The target was a phage tail assembly protein from Desulfovibrionaceae.

Target sequence: MAEQTEVKKDVTYSPFTADYEDFDGKERKYTIRFRRPGRKELTTIAKASKAKQFDVMCNIITQIAHPDDAAQMKDIIKNEPVLAMSFVDTVFKKCGSGVVEPGN

Starting minibinder: MSNELAFVILRGVKQLLRKYRRLLRRAKSPKAKRYYRRRVRQFKKFAREAAAQLADDERYADDVEEALEAIAED

Computed backbone of the complex, before any changes:
């Protein structure tokens, strides 16, 4: 699964929403659209050195964000790492699940 | 989620936990202390979840033990 910035091919973005409480105690809600990470992205994360693991995760989560949401995702990583970890956790759990929908 | 990815999360969150514990120790106002304490608690939760997924994987046994010790620190 290769993403090319100039050409969109069969790429589906899904919205993910995370909540957090800011420094002043105010509840905030963020929605970022992500595509599925491909095998190449997952391999890159897995091979990351211990010193670079957080930065590699942040780069990958930004790369799989919808292009229109990428700047917001970068801002979240910079200013609220706990929220960034919430997105990482949720997105990669959804991608790692082998869900088979039951017949109804 | 793969165990390889859970390990990357565990390592990243360990770094964040160390950072936010330091920020908590240095915080001078009740508001800042409450904020950083909340963040430490949240990062501990992420670390516990990742460690629990890795608990039966021998490849990560030492790292899981280190992470659980780090979580237990005050």
């Amino acid at each position: 699964m290769a993403e090319q910035t100039e050409v969109k091919k069969d790429v589906t973005y899904s919205p993910f929403t995370a909540d957090y409480e800011d420094f002043d105690g105010k509840e905030r809600k963020y929605t970022i659209r992500f595509r599925r990470p491909g095998r190449k992205e997952l391999t890159t994360i897995a091979k990351a050195s211990k010193a670079k693991q957080f930065d590699v995760m942040c780069n990958i989560i930004t790369q799989i964000a919808h292009p229109d949401d990428a700047a917001q995702m970068k801002d979240i990583i910079k200013n609220e790492p706990v929220l960034a970890m919430s997105f990482v956790d949720t997105v990669f759990k959804k991608c790692g699940s082998g869900v088979v929908e039951p017949g109804n | 989620m793969s165990n390889e990815l859970a390990f990357v999360i565990l390592r990243g969150v360990k770094q964040l936990l160390r950072k936010y514990r330091r920020l908590l120790r240095r915080a001078k106002s009740p508001k800042a202390k409450r904020y950083y304490r909340r963040r430490v608690r949240q990062f501990k939760k992420f670390a516990r979840e990742a460690a629990a997924q890795l608990a039966d994987d021998e490849r990560y046994a030492d790292d899981v033990e280190e992470a659980l010790e780090a979580i237990a620190e005050d």

All structures and binding effects described here were computed, and none was measured.

## Mutant 1: G12I/F43L

In the starting binder, G12 on helix 1 only grazed target F54, while F43 on helix 2 lay against target P81 and V82. G12I/F43L was predicted to bind better and became the working design. I12 reached target Q53, F54, M57 and M85, and L43 kept V82, which binder Y20 now also touched. Isoleucine probably filled a hydrophobic space left open by glycine, although neither mutation was tested alone.

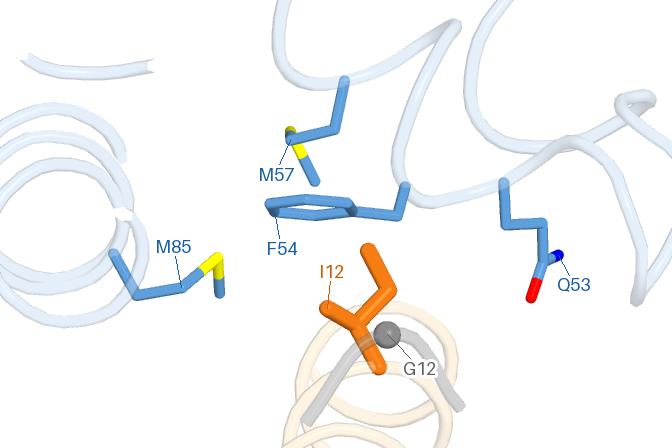
G12I with target Q53, F54, M57 and M85, showing the old side chain in gray, the new one in orange and target residues in blue. Here and below, any dashes link polar atoms that lie close in one sampled model; the discussion ignores those that don't recur across predictions.

## Mutant 2: V8I/L43E

V8I/L43E altered binder V8, which rested on target I45 and Q53, and L43, which touched target V82. Computed binding fell sharply, and the mutant was discarded. The binder adopted a different pose, with I8 against target L42 and A46, and E43 salt-bridged to target K93 near the like-charged D89. A carboxylate may have been poorly tolerated beside the hydrophobic V82.

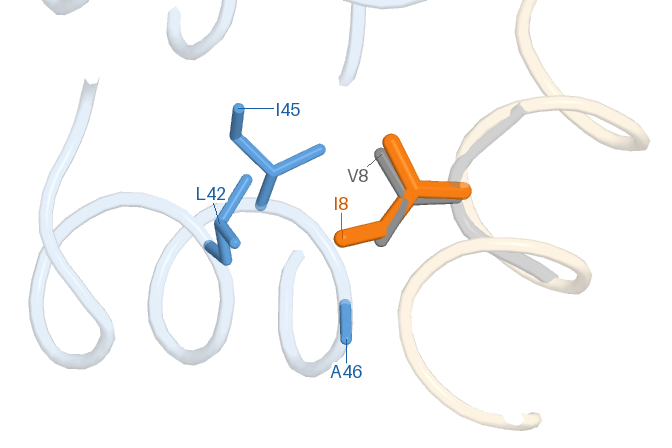
V8I with target L42, I45 and A46, the old binder superimposed on the new pose.

## Mutant 3: L16R/R39F

Binder L16 contacted target F54, while R39 touched target V82, formed a salt bridge with E80 and hydrogen-bonded to the E21 backbone. L16R/R39F was predicted to bind far worse and was dropped. No reliable pose emerged, so contacts could not explain the result. Placing charge on a hydrophobic patch and removing polar bonds were both plausible causes.

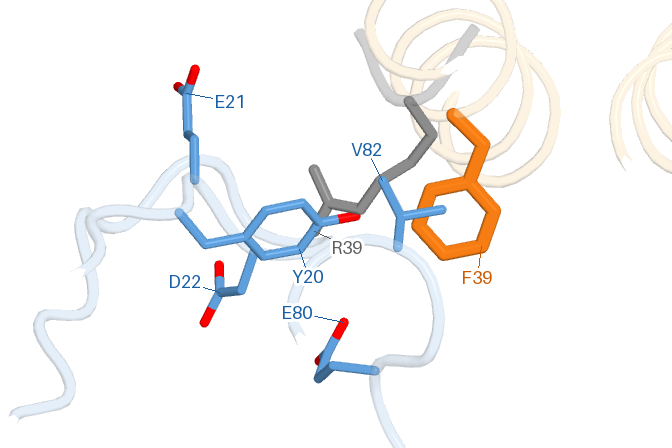
R39F with target Y20, E21, D22, E80 and V82.

## Mutant 4: A50L

A50L enlarged a helix 2 residue that had no persistent contact with the target. It was predicted to be neutral and was not kept. Leucine likewise found no partner, although binder I9 gained target M57.

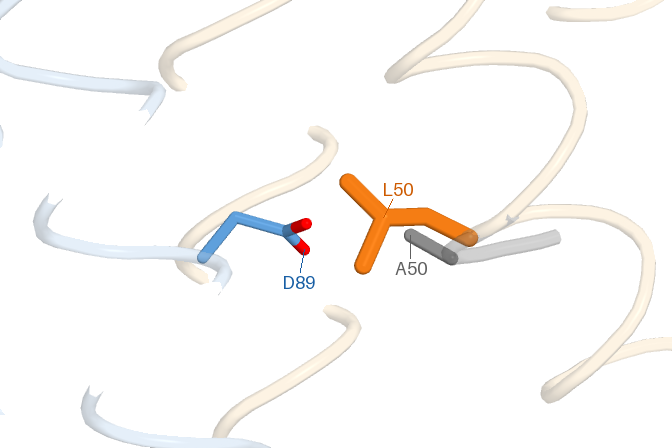
A50L with target D89.

## Mutant 5: V8I/E73R

V8I, at the contact with target I45 and Q53, was next paired with E73R in a binder loop outside the interface. Computed binding was about the same, and the working design stood. I8 added target A46, while R73 engaged nothing. This tolerance of isoleucine suggested that L43E had caused the loss in mutant 2.

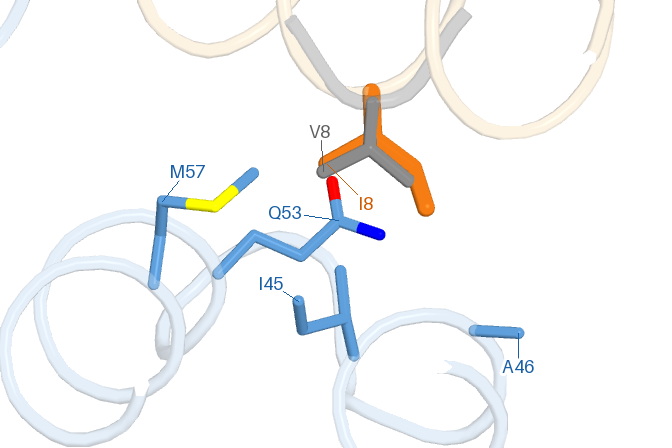
V8I with target I45, A46, Q53 and M57.

## Mutant 6: L16F/Q42L

L16F/Q42L replaced the binder residues lying against target F54 and V82, respectively. It underperformed in silico and was set aside. F16 spread over target F54, P81 and M85, and the new leucine retained V82, but binder V8 lost target I45 and binder I9 lost target V88. The larger ring may have disturbed the seating of helix 1, though Q42L could also have contributed.

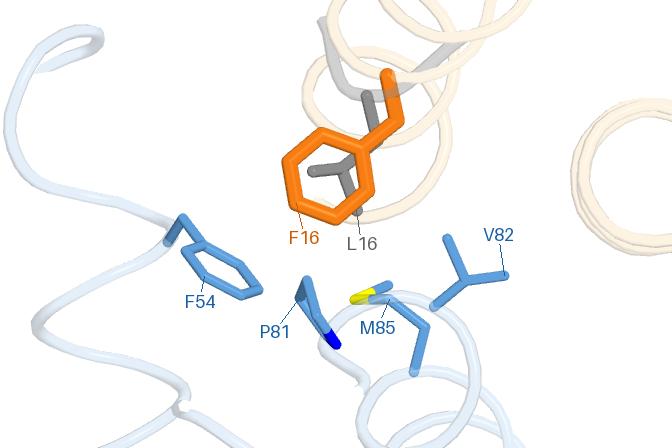
L16F with target F54, P81, V82 and M85.

## Mutant 7: I12T/Y35F

Binder I12 sat among target Q53, F54, M57 and M85, and Y35 lay on target D22 and F23 while hydrogen-bonding to E80. I12T/Y35F left computed binding essentially unchanged and was not adopted. T12 lost M85 and F35 lost the hydrogen bond. Binder I9 shifted from target V88 to M85 and F92, perhaps compensating.

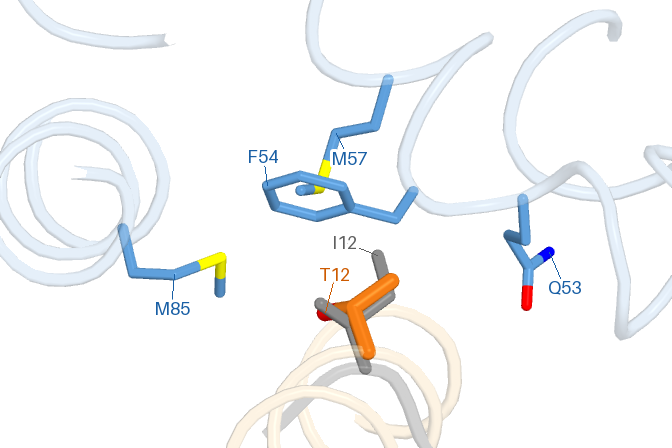
I12T with target Q53, F54, M57 and M85.

## Mutant 8: R11N

R11N replaced a helix 1 arginine that lay against target K50, close to its positive charge. The mutant outperformed the working design in silico and took its place. N11 hydrogen-bonded to target Q53, and binder F7 settled against K50. Exchanging charge repulsion for a neutral polar bond probably accounted for the gain.

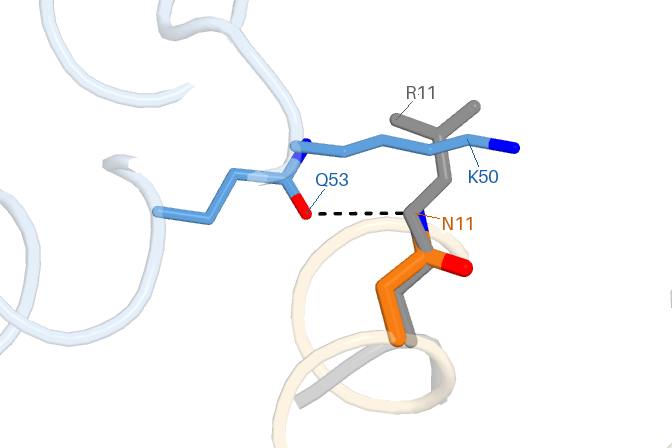
R11N with target K50 and Q53.

## Mutant 9: L5G/E49A

Binder L5 touched target F92, and E49 sat near the similarly acidic target D89. Computed binding went down with L5G/E49A, which was rejected. Neither new residue held a contact, and binder I9 lost target V88. Lost hydrophobic packing, together with glycine's tendency to destabilize helices, probably outweighed any relief of repulsion.

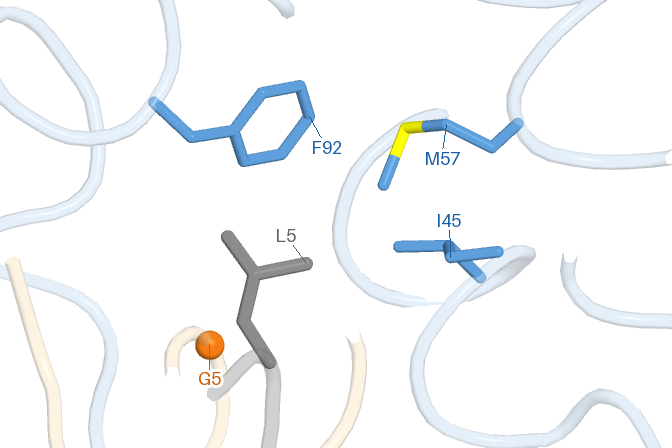
L5G with target I45, M57 and F92.

## Mutant 10: Q15M/D63E

Q15M/D63E changed binder Q15, hydrogen-bonded to the backbone of target K50, and D63 on helix 3, which only brushed that lysine. The pair was predicted to be neutral and was not retained. M15 lay against target F54, E63 made no lasting contact, and binder F7 left K50. The new packing may have offset the lost hydrogen bond.

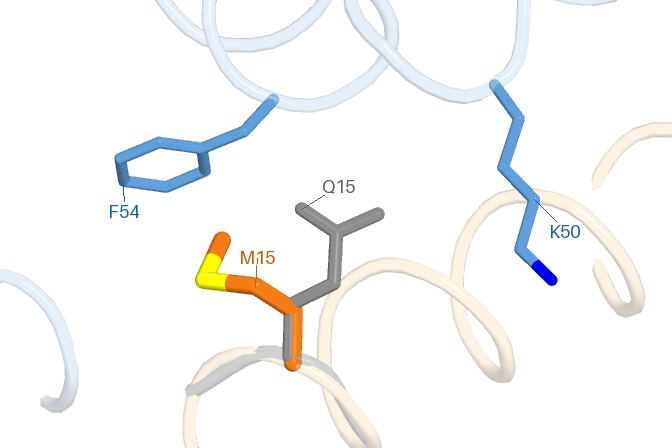
Q15M with target K50 and F54.

## Mutant 11: L5F/Y35H

L5F/Y35H revisited the leucine on target F92 and the tyrosine engaging target D22, F23 and E80. This mutant was predicted to bind worse, so the working design remained. F5 reached target L42, M57, V88 and F92, but binder M1 lost F92 and I9 lost V88. H35 kept only F23. Crowding by phenylalanine, poorer coverage by histidine, or both could have been responsible.

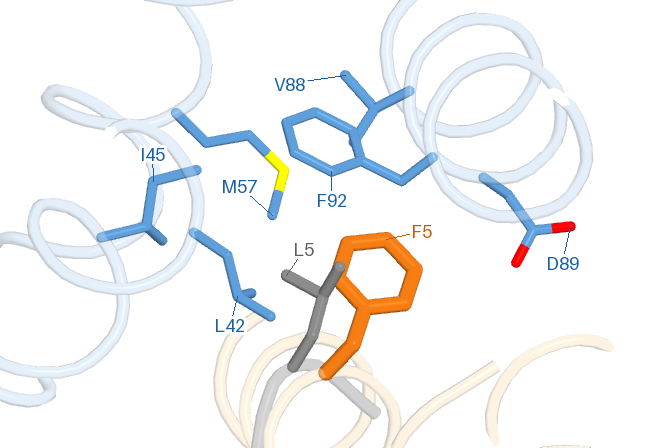
L5F with target L42, I45, M57, V88, D89 and F92.

## Mutant 12: R34N/R39K

Binder R34 formed a salt bridge with target E21, and R39 engaged target Y20, E21, E80 and V82. R34N/R39K roughly matched the working design in silico and was not carried forward. N34 had no partner, K39 preserved only the E80 salt bridge and the V82 contact, and binder F7 left target K50. The arginine bonds to E21 thus appeared dispensable.

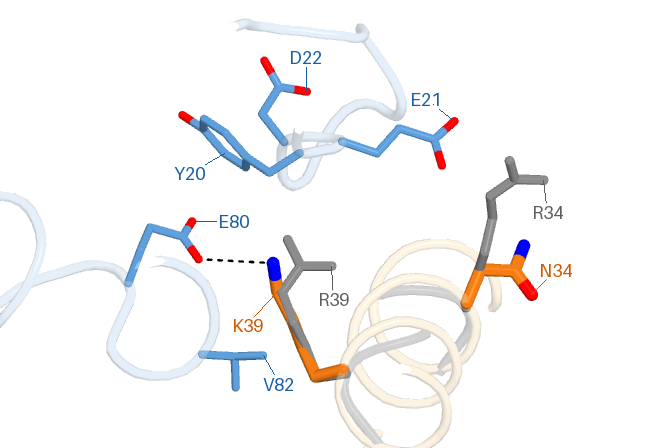
R39K and R34N with target Y20, E21, D22, E80 and V82.

## Mutant 13: M1N/V8Y

Binder M1 touched target F92 and shared a backbone hydrogen bond with G96, while V8 rested on target I45 and Q53. M1N/V8Y was predicted to be deleterious and was discarded. N1 disengaged and binder F7 left target K50, whereas Y8 added target M57 and a hydrogen bond to the Q53 backbone. Losing methionine's packing may have outweighed these additions, or tyrosine may have been too bulky.

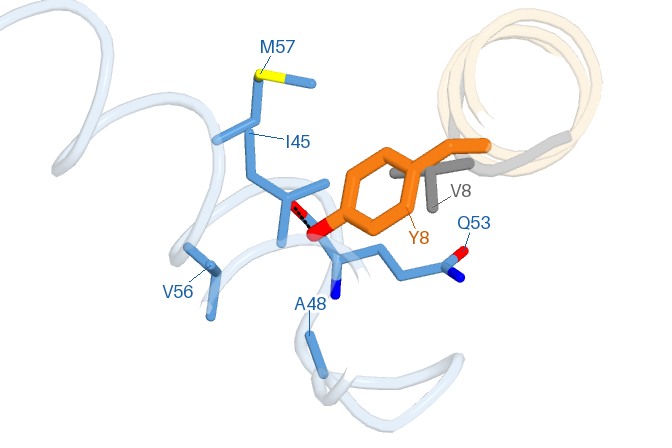
V8Y with target I45, A48, Q53, V56 and M57.

## Mutant 14: V8T/D63A

V8T/D63A altered the valine on target I45 and Q53 and the aspartate skimming target K50. Computed binding held steady, and neither mutation was kept. T8 preserved both contacts, probably because threonine shares valine's branched shape. A63 made no stable contact, and binder F7 again lost K50.

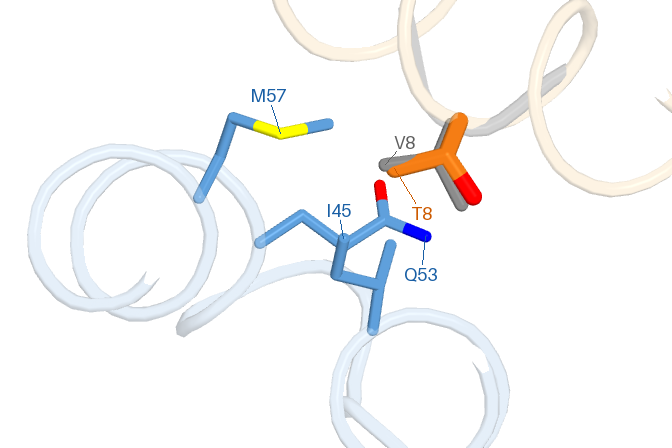
V8T with target I45, Q53 and M57.

## Mutant 15: Y60F

Y60F removed a hydroxyl from a binder loop residue with no regular target partner. Its predicted effect was neutral, leaving the working design in place. F60 also stayed off the interface, which likely explained the result.

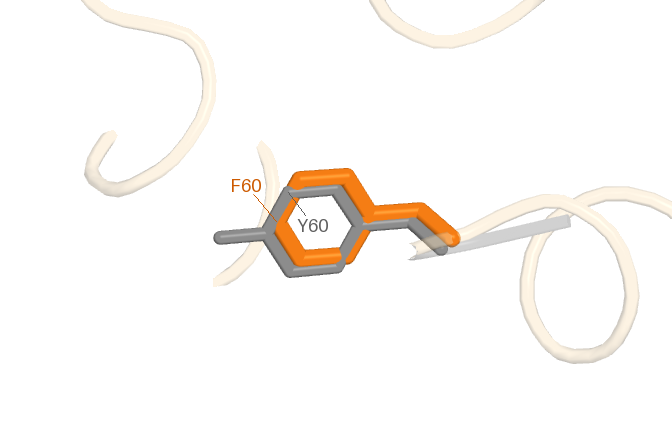
Y60F, with no target residue near enough to draw.

## Mutant 16: R39Q/F46L

On helix 2, R39 bonded to target Y20, E21 and E80 and touched V82, while F46 covered target M85, S86 and D89. Computed binding went up with R39Q/F46L, and it became the working design. Q39 kept the target Y20 hydrogen bond and the V82 contact, and L46 kept M85 and D89. Binder Q42 gained a hydrogen bond to target S86, R38 bonded to the E21 backbone and I9 reached M85, although binder F7 and L16 left target K50 and F54. The smaller side chains may have let their neighbours approach more closely, but the two effects could not be separated.

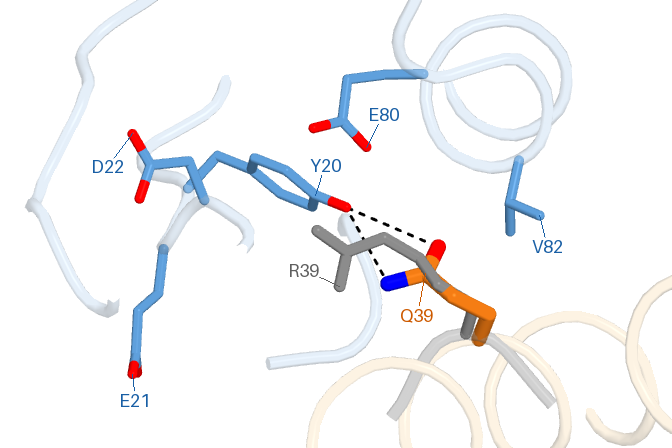
R39Q with target Y20, E21, D22, E80 and V82.

## The final design and the target's preferences

The best design overall, mutant 16, carried R11N/G12I/R39Q/F43L/F46L and was predicted to bind far better than the start, with a confidently modelled interface.

Final sequence: MSNELAFVILNIVKQLLRKYRRLLRRAKSPKAKRYYRRQVRQLKKLAREAAAQLADDERYADDVEEALEAIAED

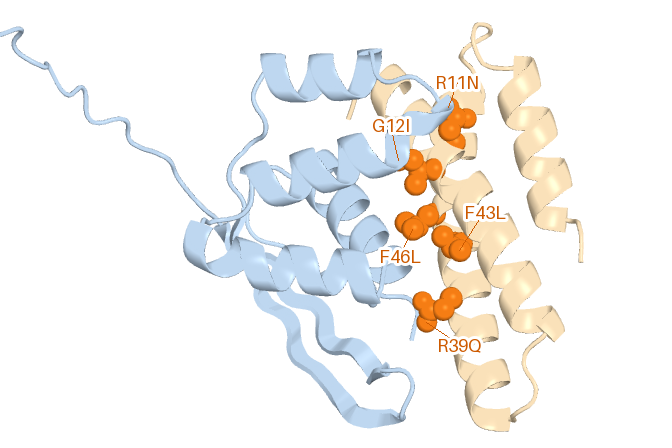
The final complex, with the target in pale blue, the binder in pale orange and side chains that differ from the start as orange spheres.

On helix 1 and the adjoining terminus, the predictions favored medium-sized hydrophobic residues: M1 and L5 against target F92, V8 against I45, I9 against M85 and V88, and I12 among F54, M57 and M85. Position 8 accepted isoleucine or threonine, and position 12 also tolerated threonine. Near target K50 and Q53, neutral asparagine was preferred to arginine at position 11.

On helix 2, they favored an aromatic residue at 35 over target D22 and F23, glutamines at 39 and 42 bonding to target Y20 and S86, and leucines at 43 and 46 against target V82 and M85. Mutations at binder positions 50, 60, 63 and 73 brought no evident benefit.

The largest predicted losses accompanied charge at binder position 43, or at 16 together with phenylalanine at 39. Mutants that stripped hydrophobic side chains from 1 or 5, or placed aromatic rings at 5, 8 or 16, were also disfavored, although each of these warnings came from paired mutations.